# Mutating a helical minibinder against a Brevibacillus kinase

The target is a serine/threonine protein kinase from Brevibacillus laterosporus, possibly just one domain of it. Its site combines helices and loops, with aromatic side chains among charged ones, and faces a 66-residue, two-helix binder.

Target sequence: MNLYNDMTEQELKHLLDNKMGKLLGEGNHGKVFELGDDYVIKYFIGRSYTEDYVALEALQESKFTPRLYAHVHDTYVVMEKVRGITLSDYLTINKTLPEGIETQVEELIREYAELGWQLPDLKEREHILWIEEDRAIKYIDFGVMDNFITVKERHPEFYKKTIDNQVKDSISVITKAKEFGIFV

Starting binder: MSFTLEQLERFYETLYEMHNAASDIASEVERAGGDDAEPLLKALSRIRADLRGAMKRVARAIEKIP

Backbone model:
Amino acid sequence: MNLYNDMTEQELKHLLDNKMGKLLGEGNHGKVFELGDDYVIKYFIGRSYTEDYVALEALQESKFTPRLYAHVHDTYVVMEKVRGITLSDYLTINKTLPEGIETQVEELIREYAELGWQLPDLKEREHILWIEEDRAIKYIDFGVMDNFITVKERHPEFYKKTIDNQVKDSISVITKAKEFGIFV
Amino acid sequence: MSFTLEQLERFYETLYEMHNAASDIASEVERAGGDDAEPLLKALSRIRADLRGAMKRVARAIEKIP
Repeated sequence: MNLYNDMTEQELKHLLDNKMGKLLGEGNHGKVFELGDDYVIKYFIGRSYTEDYVALEALQESKFTPRLYAHVHDTYVVMEKVRGITLSDYLTINKTLPEGIETQVEELIREYAELGWQLPDLKEREHILWIEEDRAIKYIDFGVMDNFITVKERHPEFYKKTIDNQVKDSISVITKAKEFGIFV
Repeated sequence: MSFTLEQLERFYETLYEMHNAASDIASEVERAGGDDAEPLLKALSRIRADLRGAMKRVARAIEKIP
């Protein structure tokens, strides 16, 4: 068991014993539940996406990454509950996306890439949450990330090209979503 | 026979474009909806996952080139 950001074993046990909440989401590699008021817990279903906690742990210095509080190998991860809505929901409610969203999405991709991690299946509409209080985004799906640290070190020109392409493609997705009023 | 860096980079870029194309189709199917949408989205999801797997294997080969 690994504990982070001043989480104690006693606090974690209390949360697990008394504060498990509703199912928030389910996918091929895990289920996510509320854990008290301030946390979520993701239970792993298998080992097919072992990079989920590895990427989350490696990216903790980024402002776009939820705080990690606990990790139990092949079992679960506990992270901050991000109090936001998906970009898809924001677009449905407001008929546009937040001012400056393109810049923040570019910063997200480039900041993660600088740390050696890429988002080959970035789903801007559902995996990026807008936090109105902070007027900022956070990313929430670490199971589909790729570790490119060695590619970055050995082949930096190729690495840069892949990142520039991903940024261009994500900006295009956002621009079209604003134009059409839905994610395309 | 081994692949050159240039070949592997081209393979990666081609697979990336195929993944984008599959994503574009999935978006169009999702917008259209209907009885056929769910089976097509599931099939496209499998295709996209296999393309990501191939891209990852190409990236691992690129890592090995000095």

All structures and outcomes here are computed, and none is measured. Each mutant is built on and compared with the best design so far, called the template. Mutations are always in the binder.

## Leu5 to Phe, Tyr12 to Arg, Arg60 to Ala

This mutant gives a large predicted loss and cannot be placed reliably on the target. In the template, Leu5 touches target His155, Tyr12 lies against target Phe148, Phe158 and Thr162, and Arg60 hydrogen-bonds to the target's Asn147 backbone. All are disturbed together, so none can be singled out.

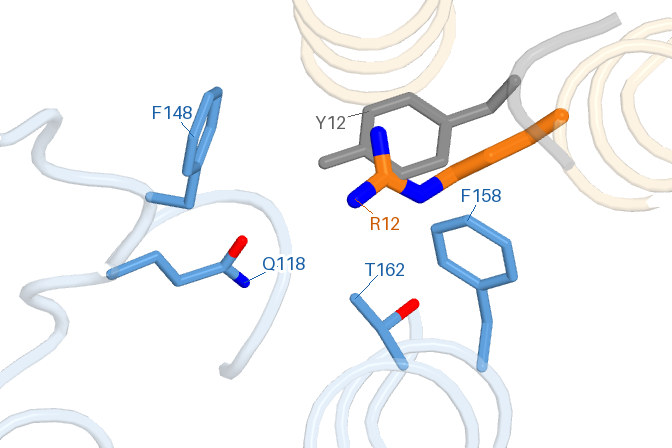
Tyr12 to Arg near target Phe148, Phe158 and Thr162, with the old side chain gray, the new one orange and target residues blue. The close-ups each come from a single predicted structure, whose polar contacts are dashed; the text goes by what most predictions agree on, which may be fewer bonds.

## Glu9 to Ile, Arg52 to Phe

The result is a predicted gain. Ile9 keeps the contact with target Phe158, and a hydrocarbon plausibly suits that ring better than a carboxylate. Phe52 gives up a salt bridge to target Asp121 but still rests against it and Pro120, and reaches Val144. Binder His19 now hydrogen-bonds to Asp121, perhaps compensating. Both mutations enter the template.

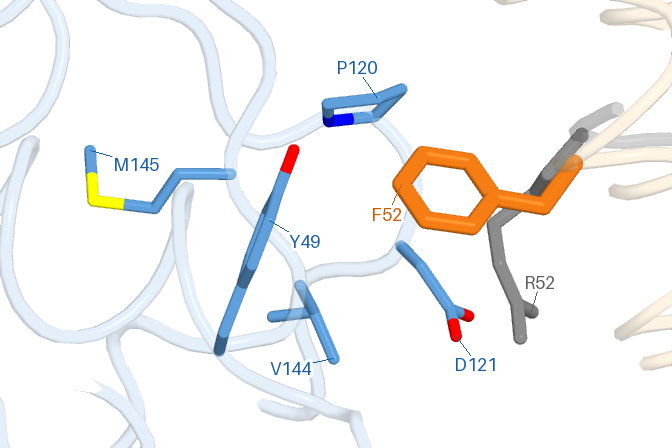
Arg52 to Phe beside target Pro120, Asp121 and Val144.

## Tyr12 to Glu, Glu13 to Asp

A large predicted loss follows, with no dependable binding arrangement. The pair removes the ring lying against target Phe148 and Phe158 and shortens the acid that pairs with target Lys161. Without a trustworthy structure, the cause stays open.

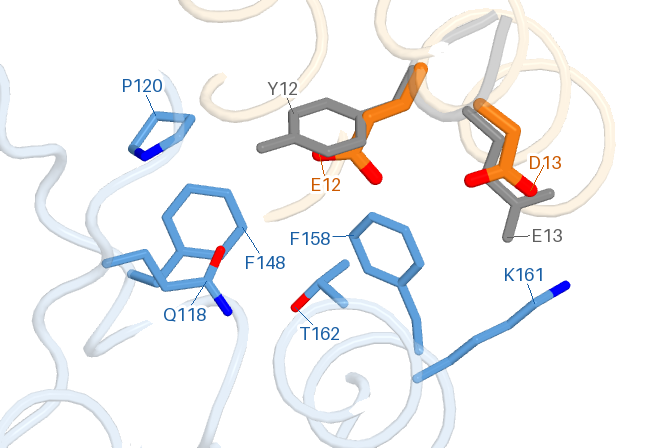
Tyr12 to Glu and Glu13 to Asp, overlaid on the earlier pose, near target Phe148, Phe158 and Lys161.

## His19 to Lys, Ile65 to Val

Predicted binding is essentially unchanged. Lys19 trades the hydrogen bond to target Asp121 for one to the Pro120 backbone. Val65 loses its packing against target His155 but keeps the backbone hydrogen bond, which needs no particular side chain. The template stays.

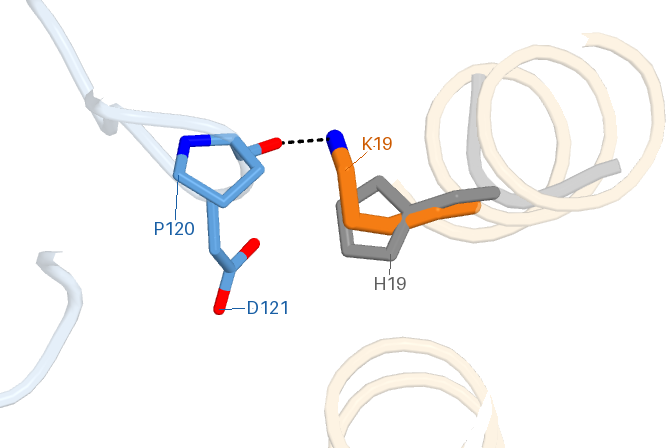
His19 to Lys beside target Pro120 and Asp121.

## Tyr12 to Leu, Glu13 to Gln, Glu30 to Gln

Here the predicted loss is large, and the binder shifts. The neutral glutamines give up salt bridges to target Lys161 and Arg125, touching Phe158 and Val184 instead. Leu12 holds target Phe158 and reaches Val151, but leaves Phe148 and Thr162. Losing charge pairing at both ends of the site may contribute.

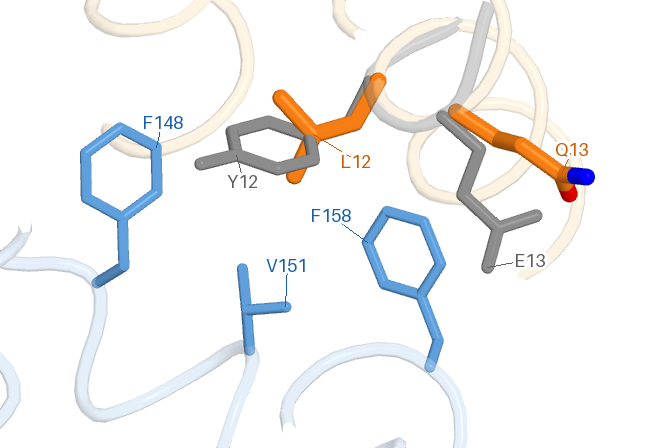
Tyr12 to Leu and Glu13 to Gln near target Phe148, Val151 and Phe158, with the old binder overlaid on the new pose.

## Tyr12 to Glu, Glu30 to Leu, Ala49 to Ser

These mutations bring a predicted gain. The binder moves, and Leu30 replaces the salt bridge to target Arg125 with contacts to Phe180 and Val184, natural partners for a hydrophobic side chain. Ser49, previously without a steady partner, hydrogen-bonds to target Asp121. Glu12 retains only target Phe158, so it may be tolerated rather than helpful. All three are carried forward.

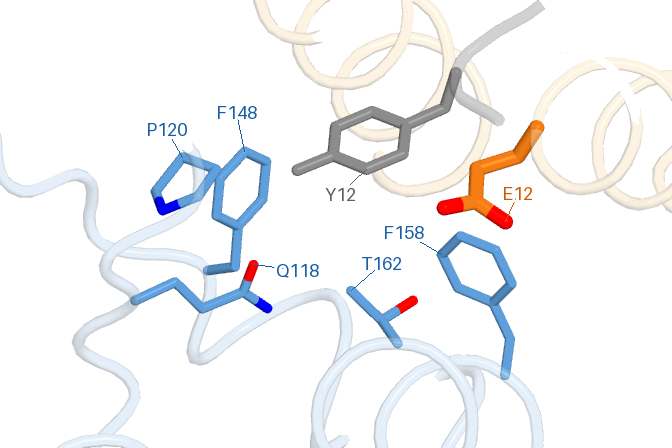
Tyr12 to Glu near target Phe148, Phe158 and Thr162.

## Glu12 to Tyr, Leu30 to Lys

The model returns a predicted loss. Tyr12 regains target Thr162, but Lys30 loses Phe180 and keeps only Val184, while binder Ser49 drops its bond to target Asp121. A charged side chain is probably a poor match for that nonpolar patch, though the tyrosine could also contribute.

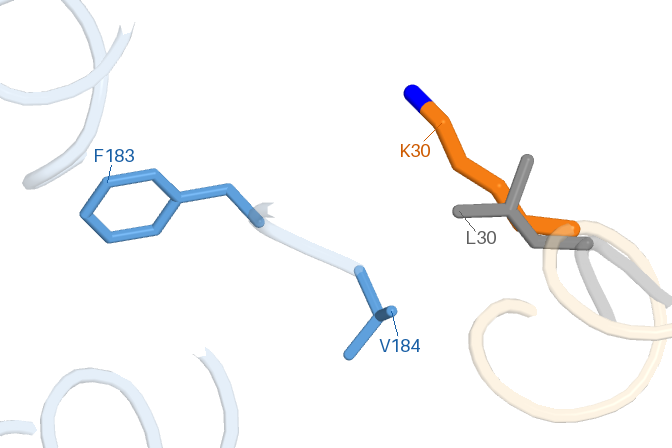
Leu30 to Lys near target Phe183 and Val184, with the old binder overlaid on the new pose.

## Ser27 to Tyr, Ala59 to Tyr

Together these produce a predicted loss. Both rings touch more of the target: Tyr27 adds Val184 to Phe180, and Tyr59 adds Gln118 and Phe158 to Phe148. However, position 27 loses its hydrogen bond to target Lys176, and binder His19, Ser49 and Lys56 lose polar partners. The bulk may keep the helices from seating closely.

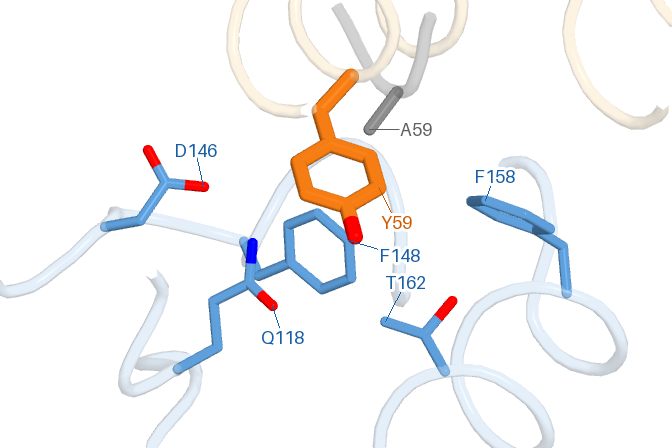
Ala59 to Tyr among target Gln118, Phe148 and Phe158.

## Leu5 to Ser, Lys64 to Trp

This pair also scores as a predicted loss. Small, polar Ser5 no longer holds target His155, and Trp64 only grazes target Arg154, as the lysine did. The missing leucine contact is the likelier explanation.

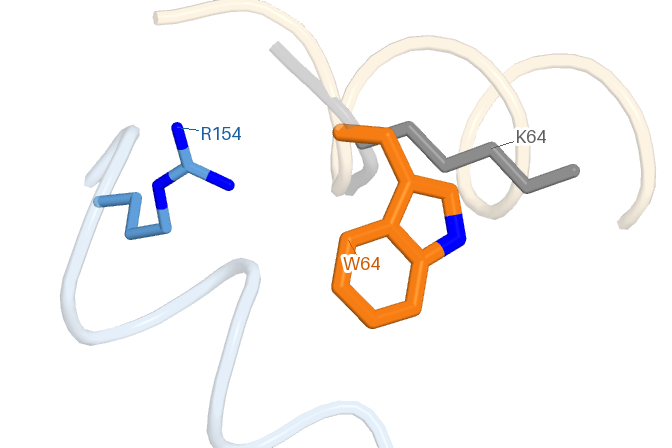
Lys64 to Trp near target Arg154.

## Arg10 to Lys, Glu13 to Asp, Ser23 to Phe

This time there is a predicted gain. Ser23 scarcely reached target Lys176, whereas Phe23 sits against Ser172, Val173, Lys176 and Val184. Covering the valines and the lysine's hydrocarbon stem is the probable benefit. Position 10 has no steady contact either way, and Asp13 preserves the salt bridge to target Lys161.

All three join the template. It now contains both Glu12 and Asp13, which fared badly together earlier, so their effect appears to depend on the surrounding design.

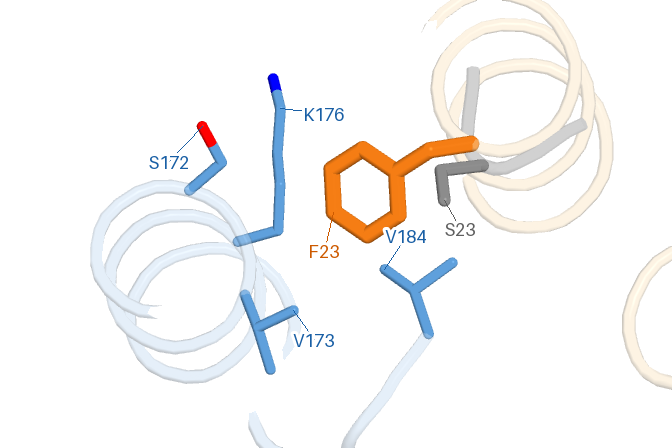
Ser23 to Phe against target Ser172, Val173, Lys176 and Val184.

## Glu12 to Tyr, Tyr16 to Arg, Ile62 to Met

The outcome is a predicted loss. Arg16 forms a salt bridge with target Asp169 but gives up the hydrogen bond to the Asn165 backbone. Met62 keeps its backbone bond to target His155 without packing against it, and Tyr12 adds target Thr162. An exposed salt bridge may be poor compensation for a close fit.

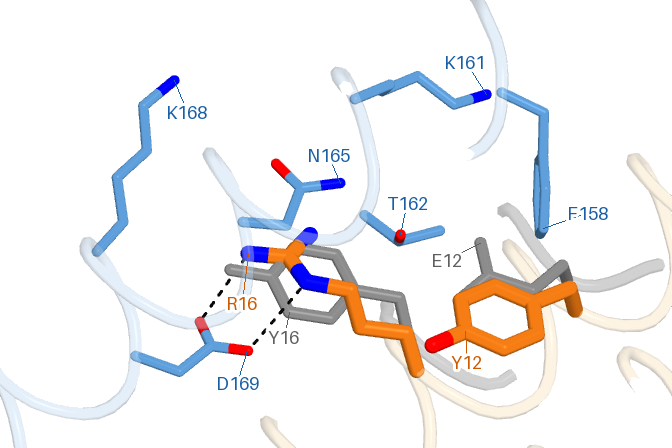
Tyr16 to Arg and Glu12 to Tyr near target Phe158, Thr162, Asn165 and Asp169.

## His19 to Arg, Arg31 to Gln, Lys64 to Arg

No clear predicted gain or loss emerges, and the template is kept. Arg19, replacing a marginal contact with target Asp169, pairs with Asp121. Gln31 still touches target Phe180 and sheds both an attraction to Glu179 and a repulsion from Lys176, which may cancel. Position 64 still only brushes target Arg154.

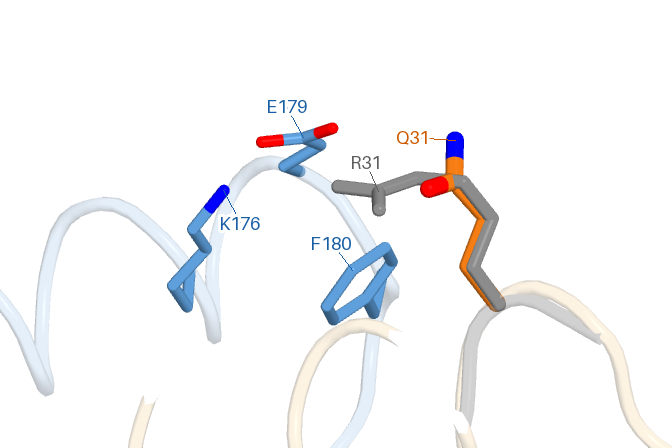
Arg31 to Gln near target Lys176, Glu179 and Phe180.

## Phe23 to Ile, Phe52 to His, Arg60 to Met

A predicted loss results. Ile23 retains target Lys176 but loses Ser172, Val173 and Val184. His52 keeps the contacts with target Pro120 and Asp121, while Met60 stays against target Phe148 but cannot make arginine's hydrogen bond to the Asn147 backbone. Either deficit could matter.

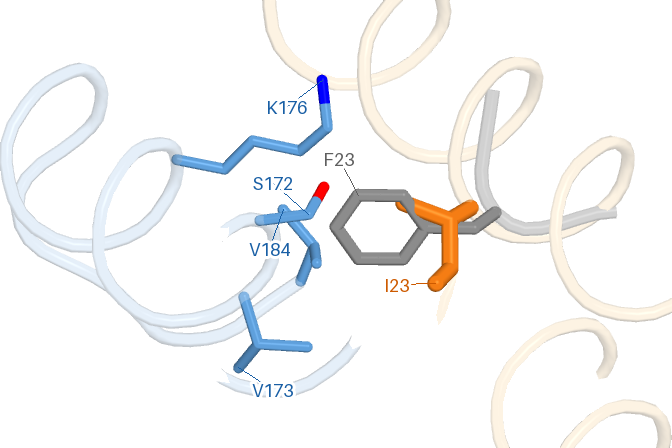
Phe23 to Ile near target Ser172, Val173, Lys176 and Val184.

## Phe23 to Ile, Arg31 to Met, Lys64 to Arg

This combination is a predicted loss too. Ile23 again reaches only target Lys176. Met31 keeps target Phe180 without the charge interactions, and Arg64 remains peripheral. Since similar changes at 31 and 64 appeared in a neutral mutant, the evidence points toward isoleucine being too short for position 23.

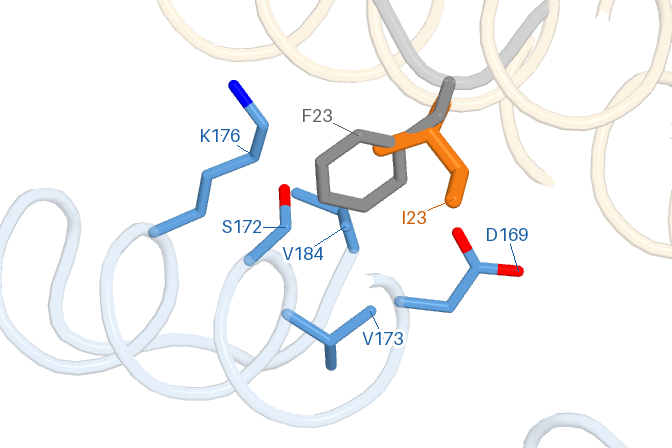
Phe23 to Ile with target Asp169, Ser172, Val173, Lys176 and Val184.

## Leu5 to Phe, Tyr16 to Leu, Glu63 to Phe

The predicted loss is large. The new side chains keep their target neighbors: His155 for Phe5, Asn165 for Leu16, and Thr150 and Val151 for Phe63. What disappears is hydrogen bonding, from binder positions 16, 60 and 63 to target Asn165, Asn147 and Arg154. Hydrophobic contact alone seems insufficient here.

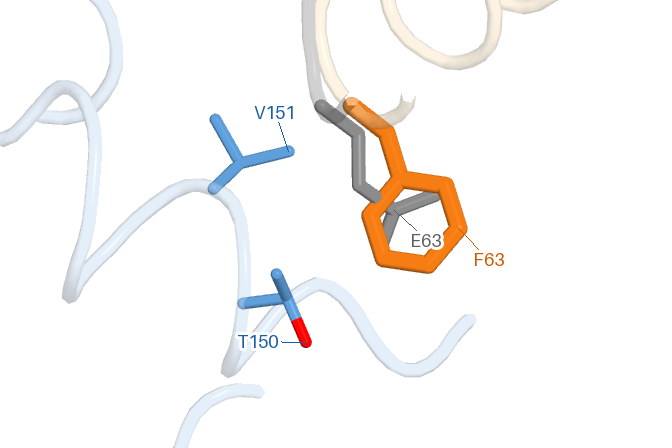
Glu63 to Phe beside target Thr150 and Val151.

## Phe23 to Tyr, Leu30 to His

These changes cause a large predicted loss. The binder shifts, and neither new residue holds a steady target contact. Phe23 had covered target Val173 and Val184, and Leu30 had covered Phe180, Ile182 and Val184. Polar groups may be costly to bury on this surface, though the two effects cannot be separated.

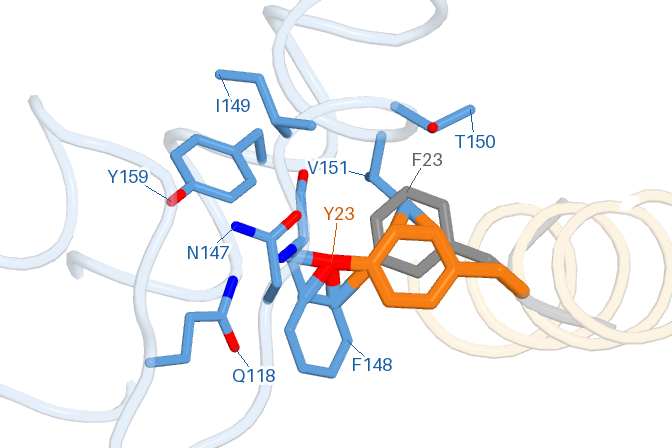
Phe23 to Tyr, with the old binder overlaid on the new pose, near target Phe148, Thr150 and Val151.

## The best design and what the target favors

The best design is the template that acquired Lys10, Asp13 and Phe23, on top of Ile9, Glu12, Leu30, Ser49 and Phe52. It shows a large predicted gain over the start, with a confidently modelled interface.

Final binder: MSFTLEQLIKFEDTLYEMHNAAFDIASEVLRAGGDDAEPLLKALSRIRSDLFGAMKRVARAIEKIP

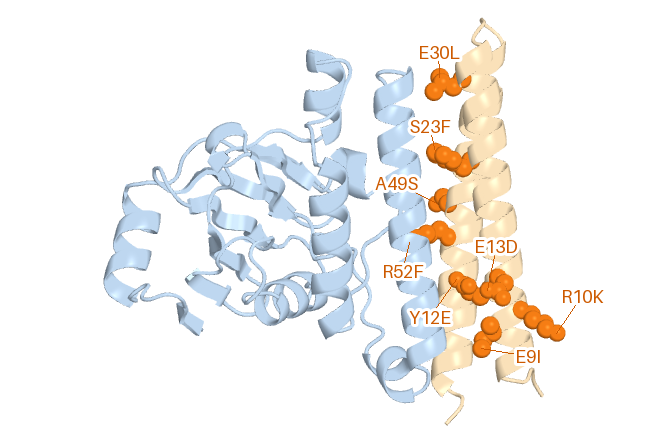
The final complex, with the target pale blue, the binder pale orange and side chains that differ from the start as orange spheres.

The predictions favor nonpolar cover for two target patches, although no mutation was tested alone. Around target Val173, Phe180, Ile182 and Val184, they prefer phenylalanine at binder position 23 and leucine at 30. Around target Phe148, His155 and Phe158, they prefer the aliphatic Leu5, Ile9 and Ile62, with a small Ala59. Binder Phe52 covers target Pro120.

The favored design also keeps specific polar links: an acid at 13 for target Lys161, Lys56 for target Asp146, and hydrogen bonds from Tyr16, Arg60 and Glu63 to target Asn165, Asn147 and Arg154. Positions 19, 31 and 64 look more forgiving.

The predictions argue against a shorter side chain at 23, polar groups at 23 and 30, added bulk at 27 and 59 together, and trading those hydrogen bonds for hydrophobic contact.